The OmpR/PhoB-type domain-containing protein from Chloroflexota presents a chemically mixed surface, with aliphatic and aromatic side chains on its strands and loops that mingle greasy residues with charged ones. A binder has to shield the nonpolar parts from water without burying a charge or a backbone amide that has no partner.

Target sequence: MTILLDHYEAPILIKNIQWCNERHKIIIKNTTIELTKTEYRLLFPLRYGVPVTYTDLAFSVYGCHVDDKVRTMMDKHIDRIRGKLRGTGIYVYCVLGYGYLLLPEVVQEEF

The starting design is a 73-residue minibinder, with an N-terminal loop followed by two helices.

Starting sequence: QEELPFYRFDLRGFSRSQKREFKRLFRQTIHEAVRRVERRKAEQGGVSLEEALREFRRAMRRIQRIYEEIAAQ

Structure prediction before any mutation:
């Protein structure tokens, strides 16, 4: 069973983000953020504001099991996403040993 | 930037000590919610989407209270 939350809305966090699947972009308060296809596919499952495990994300995006190489690749893409989200008020947090979480930016430092 | 409706954590007025305390408690609260969900998965053979969302929303409400307590110092 998938736990990627595809039928549930997160009305509190995600309302302020428009998700444009066909163009791999998001719009936050009139700011357009252009993402690569891979970046978009990694970010979209996080839209509900609950953590998604490394395993679930790797399977959903790459169709594979997570290992050190896949994990490093995901971290690199997440770093690029973070760079593109700078100044927008949202941030992708790493929940150490578990996965990733998209939330409003609460500090200007990584956790 | 405009606040998101539920999670408002503006730390600009916090001292270094307050920022450190909030960041520590934020991480701790998220990890405890993860632990609760993973324990329930192990005990029940799974966790529904609704159960997982409830746990993380509860965690975020606790984080909001922590923010308010620190901000009131």
């Amino acid at each position: 069973m998938t736990i990627l939350l595809d039928h549930y809305e997160a009305p509190i966090l995600i309302k302020n983000i428009q998700w444009c699947n066909e163009r791999h972009k998001i719009i936050i308060k009139n700011t357009t953020i252009e993402l690569t296809k891979t970046e978009y596919r990694l970010l979209f499952p996080l839209r509900y504001g609950v953590p998604v495990t490394y395993t679930d994300l790797a399977f959903s995006v790459y169709g594979c099991h997570v290992d050190d190489k896949v994990r490093t690749m995901m971290d690199k893409h997440i770093d690029r996403i973070r760079g593109k989200l700078r100044g927008t008020g949202i941030y992708v947090y790493c929940v150490l040993g578990y996965g990733y979480l998209l939330l409003p930016e609460v500090v200007q430092e990584e956790f | 930037q405009e606040e998101l409706p539920f999670y408002r954590f503006d730390l600009r007025g916090f001292s270094r000590s307050q920022k450190r305390e909030f960041k520590r408690l934020f991480r701790q609260t998220i990890h405890e919610a993860v632990r609760r969900v993973e324990r329930r998965k192990a005990e029940q053979g799974g966790v529904s989407l609704e159960e997982a969302l409830r746990e993380f929303r509860r965690a975020m409400r606790r984080i909001q209270r922590i923010y308010e307590e620190i901000a009131a110092q």

Every structure and every binding outcome here comes from computation, and nothing has been measured. Each variant is made from the parent sequence, meaning the best design at that point, and is compared with it. Residues belong to the binder unless I assign them to the target.

## Variant 1: K23 and F26

K23->M and F26->E both fall in the first helix. The starting design has no reliable placement on the target, so I cannot assign contacts to either old residue. The pair is a predicted loss for binding. Placement remains uncertain, though trading an aromatic ring for a carboxylate may remove useful nonpolar surface.

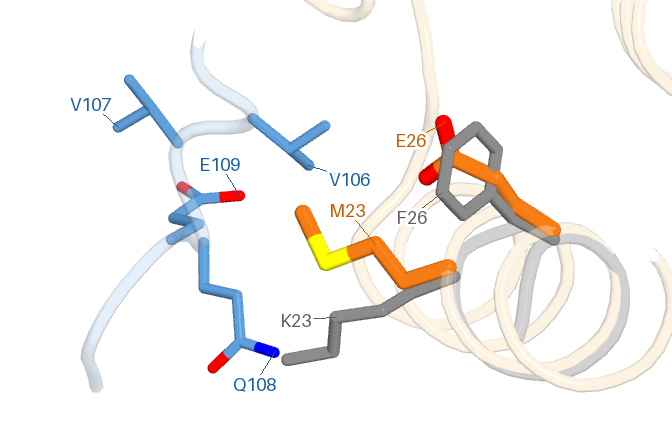
F26->E and K23->M near target V106, V107, Q108 and E109, with the old binder laid onto the new pose, old side chains gray, new ones orange and target residues blue. Here and below, any dashes link polar atoms that lie close in one sampled model; the text goes by what most predictions agree on, which may be fewer bonds.

## Variant 2: F9 and F26

F9->M in the loop and F26->Q in the first helix replace two rings whose partners are unknown. With these changes, the complex is expected to form less readily. No dependable pose emerges, so lost aromatic packing is only a guess at the cause.

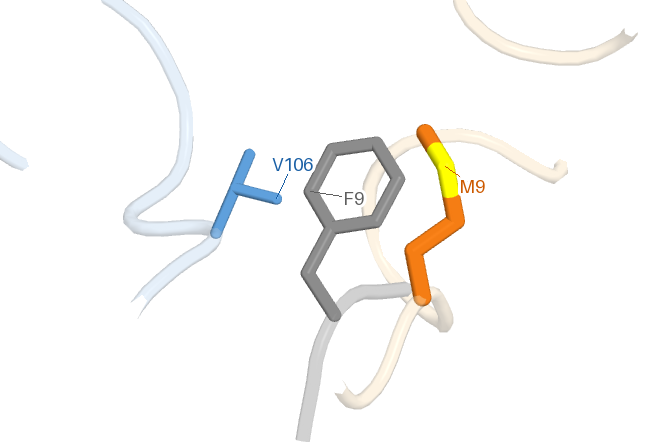
F9->M beside target V106.

## Variant 3: I30 and E38

I30->V and E38->G shorten two side chains in the first helix. The modelled hold on the target loosens. There are no trustworthy contacts to read, but glycine generally destabilizes a helix and could do so here.

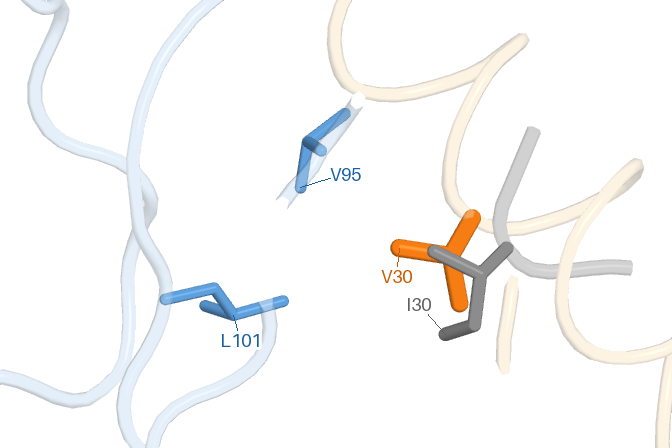
I30->V with target V95 and L101.

## Variant 4: Q1 and K23

Q1->N at the N-terminus and K23->R in the first helix are both conservative. The prediction is that this is probably a worse binder. With the docking still unresolved, I have no structural explanation.

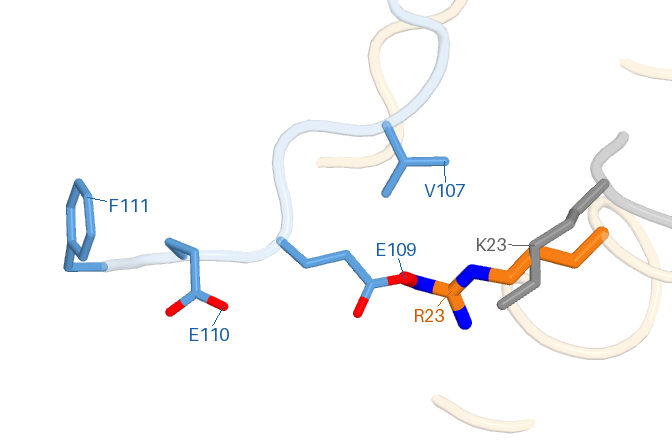
K23->R near target V107, E109, E110 and F111.

## Variant 5: Q1 and L49

Q1->E adds an acid at the N-terminus, and L49->K puts a base in the second helix. In the parent sequence, the pair seems unfavorable to predicted binding. Neither design settles on the target well enough to show why.

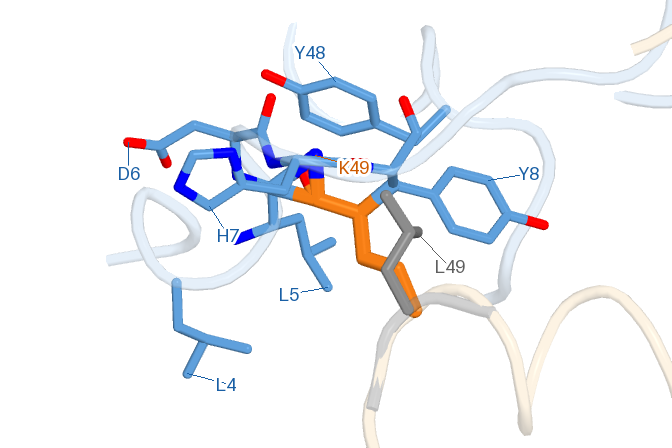
L49->K near target L5, D6, Y8 and Y48, with the old binder laid onto the new pose.

## Variant 6: L4 and K23

L4->K and K23->L swap a leucine and a lysine between the loop and the first helix. The swap is a computed loss for binding. The pose stays undefined, but since composition is unchanged, the location of these side chains presumably matters.

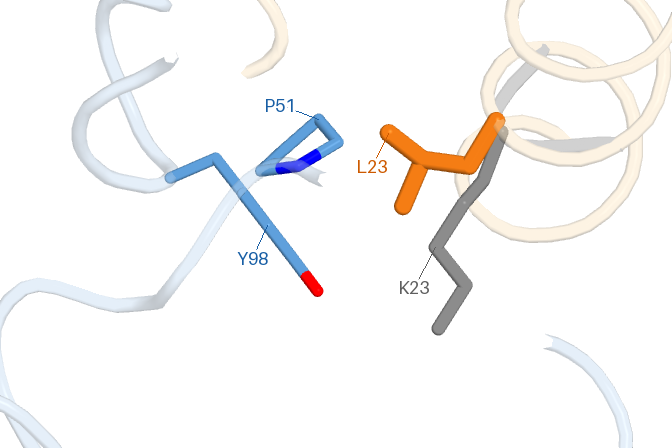
K23->L near target P51 and Y98, with the old binder superposed on the new pose.

## Variant 7: K23 and L49

K23->G and L49->N alter one position in each helix. If the binder takes both, its complex is predicted to form less readily. Contacts again cannot be assigned, although both new residues are poor helix formers and may weaken the fold.

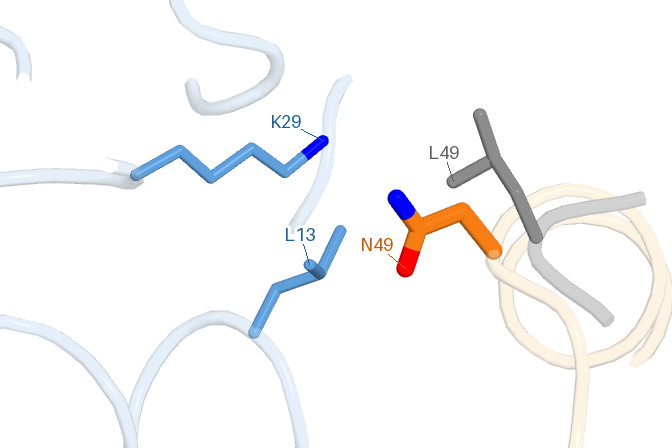
L49->N near target L13 and K29, with the old binder laid onto the new pose.

## Variant 8: E2 and E38

E2->K in the loop and E38->Y in the first helix remove two acids and make the binder more positive. Its computed grip slackens. No convincing arrangement of the two chains appears, so the cause stays open.

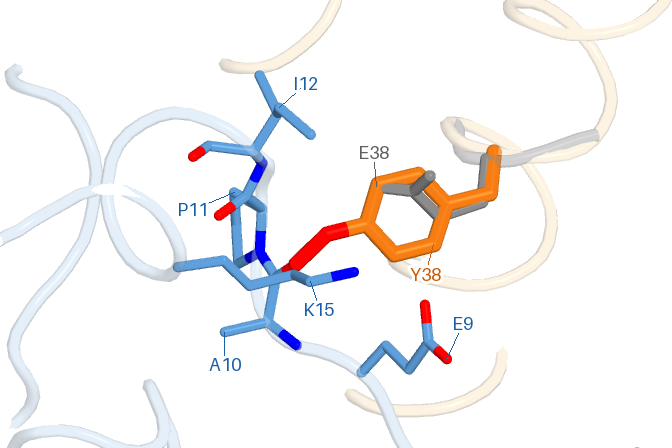
E38->Y near target E9, P11, I12 and K15, with the old binder overlaid on the new pose.

## Variant 9: V34 and A52

V34->I adds one carbon in the first helix, and A52->R puts a long basic side chain in the second. Neither old residue has assignable contacts. By prediction, this is probably a far better binder.

There is now a well-defined pose. I34 nestles against target P51, V95 and Y98, while R52 only grazes target V50 and P51. I suspect that isoleucine fills this nonpolar patch better than valine, but the changes arrive together and arginine may contribute. Both enter the parent sequence.

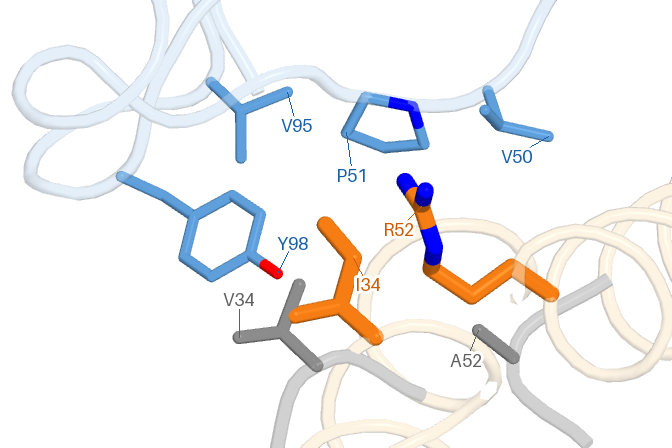
V34->I and A52->R with target V50, P51, V95 and Y98.

## Variant 10: L11 and F56

L11->I alters a loop residue that just brushes target V106, and F56->M replaces a second-helix ring resting on target V50 and P51. Together they appear favorable to binding in the model.

The pose shifts. I11 lies against target V106 and Q108, and both I11 and R12 make backbone-to-backbone hydrogen bonds with target V107. K19 bonds to the backbone of target Q108. M56 keeps the ring's partners and adds target L13, L101 and L103. Plausibly, beta-branched isoleucine favors an extended chain suited to backbone pairing, while flexible methionine follows an uneven hydrophobic surface. Both changes are carried forward.

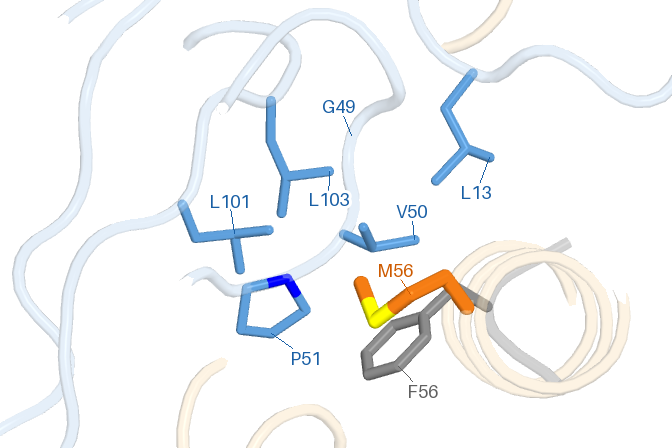
F56->M among target L13, V50, P51, L101 and L103.

## Variant 11: D10 and R12

D10->E and R12->K preserve both charges in the loop. D10 is in marginal contact with target V107. R12, besides its backbone bond, runs along target V107, Q108 and E109 and forms a salt bridge with target E110. The pair is a loss for predicted binding.

Neither new residue keeps a steady contact. The bond from K19 to target Q108 also goes, as does packing between M60 and target P104. Charge alone seems insufficient here, perhaps because lysine lacks arginine's broad guanidinium group, though the longer acid may share the blame.

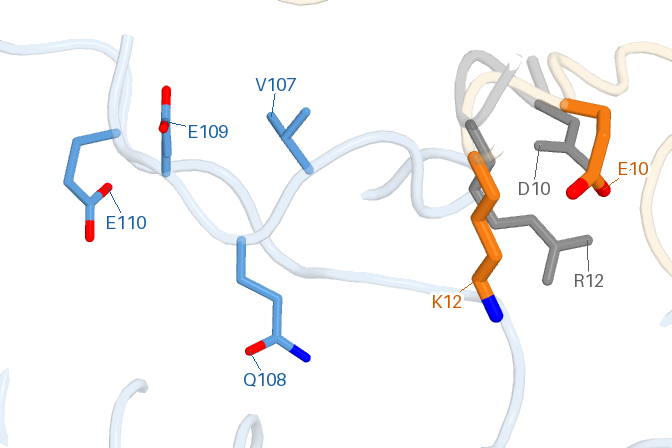
R12->K and D10->E beside target V107, Q108, E109 and E110.

## Variant 12: F6 and I30

F6->L replaces a loop ring that skims target L13, and I30->V trims a first-helix residue seated on target L101. The complex is expected to form about as readily as before.

L6 has no stable partner, and V30 makes only glancing contact with target V95 and L101. The lost packing appears to be worth little in this setting. The parent sequence stays as it is.

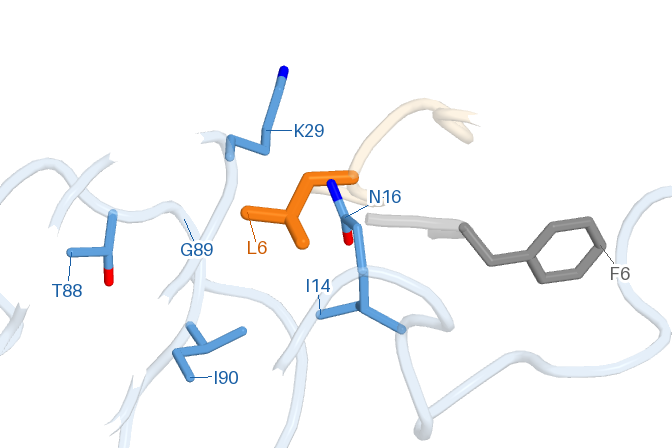
F6->L near target I14, N16, K29 and G89, with the old binder laid onto the new pose.

## Variant 13: Y7 and M56

Y7->D removes a loop ring lying on target P104. M56->I reshapes the side chain that spans target L13, V50, P51, L101 and L103. With these changes, the predicted hold loosens drastically.

The binder no longer docks in any reliable way. Aspartate would bring a charge to a nonpolar contact, and isoleucine, branched close to the backbone, may lack the reach of methionine or phenylalanine. Either could account for the result.

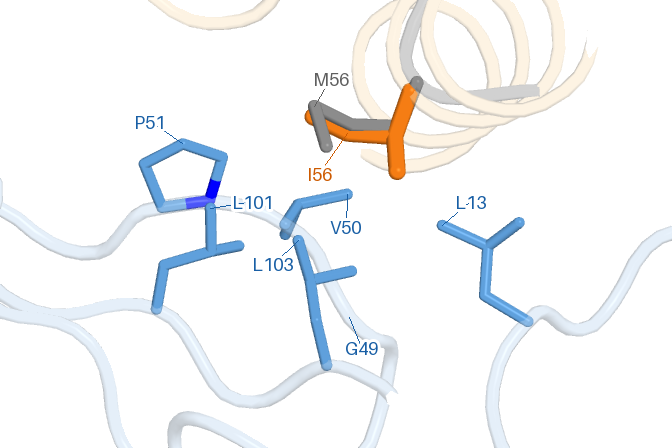
M56->I among target L13, V50, P51, L101 and L103, with the variant laid onto the earlier design's pose.

## Variant 14: F6 and L53

F6->Y adds a hydroxyl to the ring that skims target L13. L53->Q makes a second-helix residue polar where it rests on target Y48 and V50. The computation marks this as probably a better binder.

Y6 now leans on target I14, and Q53 retains target V50. Further packing appears between Y7 and target A10, M56 and target I12, and R57 and target E9. Tyrosine and glutamine may suit partly exposed positions, since each can pack while offering a polar tip to water. Their effects cannot be separated, and both join the parent sequence.

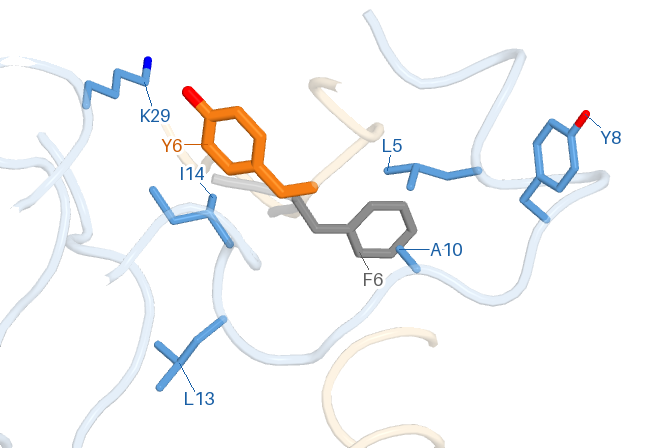
F6->Y with target L5, Y8, A10, L13, I14 and K29.

## Variant 15: R8 and M60

R8->E reverses the charge of a loop residue with no steady target partner. M60->Y enlarges a second-helix residue that sits on target L103 and P104. This combination seems strongly unfavorable to modelled binding.

Several contacts actually appear. E8 forms a salt bridge with target K29 and touches target G89 and V107, L49 meets target V50, and Q53 bonds to the backbone of target Y48. Y60 keeps methionine's partners. However, Y7 leaves target A10, M56 leaves target L103, and R61 loses its salt bridge with target E9. The rigid ring may crowd its neighbors, or E8 may pull the loop out of position, so a new salt bridge is no guarantee of improvement.

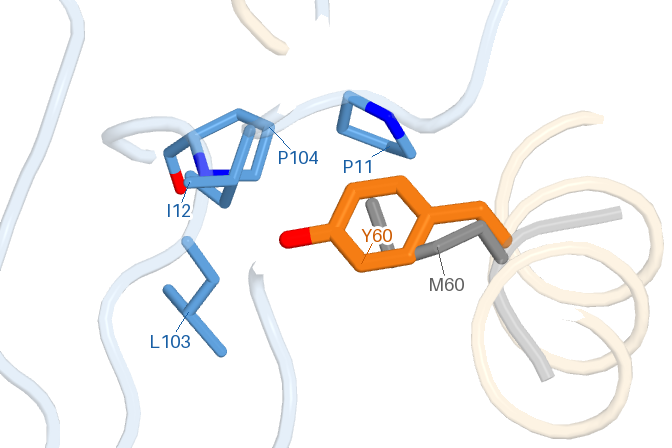
M60->Y with target P11, I12, L103 and P104.

## Variant 16: Y6 and I34

Y6->T removes the loop ring on target I14, and I34->L moves the branch point of the side chain against target P51, V95 and Y98. The pair is a large predicted loss for binding.

In a shifted pose, L34 keeps only target Y98, and T6 scarcely reaches target L13 and G89. Q53 gains a bond to the backbone of target Y48, but Y7 loses target A10 and the salt bridge from R57 to target E9 breaks. Since a design without a ring at position 6 fares adequately in variant 12, I suspect that shape at position 34 matters, although threonine may also hurt.

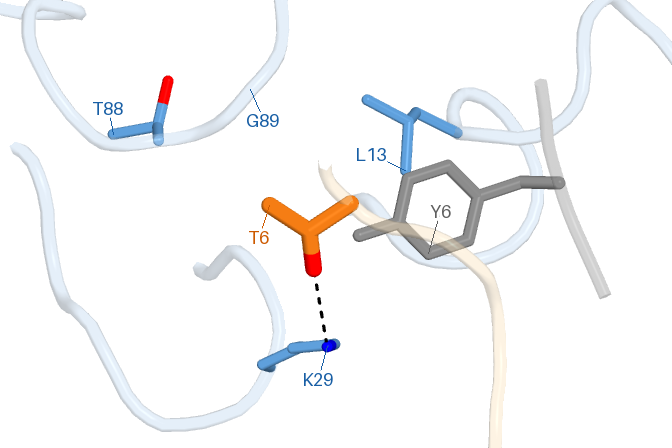
Y6->T near target L13, K29, T88 and G89, with the old binder laid onto the new pose.

## Variant 17: Y7 and F22

Y7->E replaces the loop ring on target A10, and F22->W enlarges a first-helix ring on target V106. With both changes, the complex is predicted to form less readily.

The pose moves, leaving E7 only faintly touching target P104 and W22 grazing target V106. R8 picks up target G89, E105 and V107, but R12 and K19 lose their hydrogen bonds to the target backbone, and F26 comes off target V106. Tryptophan may be too bulky for this cluster. An acid at position 7 also accompanies a setback in variant 13, though neither case isolates it.

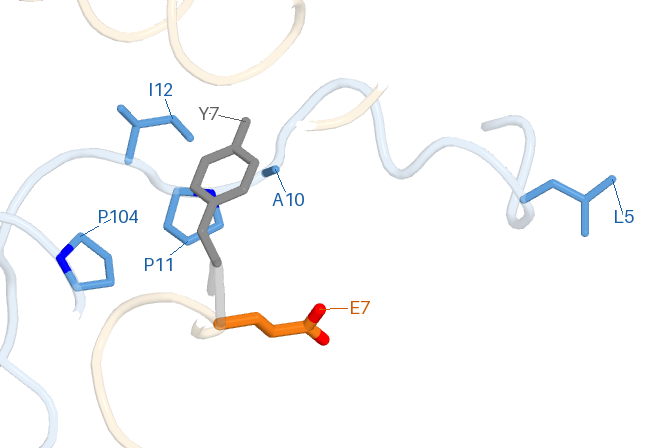
Y7->E with target L5, A10, P11, I12 and P104.

## What this target wants

The best design is variant 14, which carries F6->Y, L11->I, V34->I, A52->R, L53->Q and F56->M. It is predicted to bind far better than the starting design, with a confidently modelled interface.

Final sequence: QEELPYYRFDIRGFSRSQKREFKRLFRQTIHEAIRRVERRKAEQGGVSLEERQREMRRAMRRIQRIYEEIAAQ

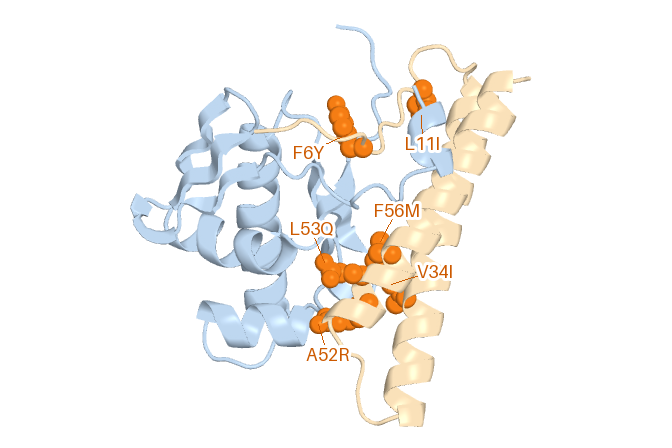
The whole final complex, with the target pale blue, the binder pale orange and the side chains that differ from the start as orange spheres.

The predictions favor a hydrophobic center with closely matched shapes: isoleucine at 34 against target P51, V95 and Y98, flexible methionine at 56 across target I12, V50, P51, L101 and L103, and methionine at 60 on target L103 and P104. Nearby, R52 and Q53 supply long, polar-tipped side chains that rest on target V50.

They also favor a loop in which F9, I11 and R12 pair with the backbone of target V107, supported by K19 at target Q108 and by F22 and F26 around target V106. Tyrosines at 6 and 7 cover target I14 and A10, and arginines at 57 and 61 meet the charge of target E9.

Because every change comes paired with another, these preferences remain inferences. With that caution, the predictions argue against acids at 7, larger rings at 22 or 60, leucine at 34, isoleucine at 56 and glycine within the helices, and against assuming that a swap at 10 or 12 is safe because it keeps the charge.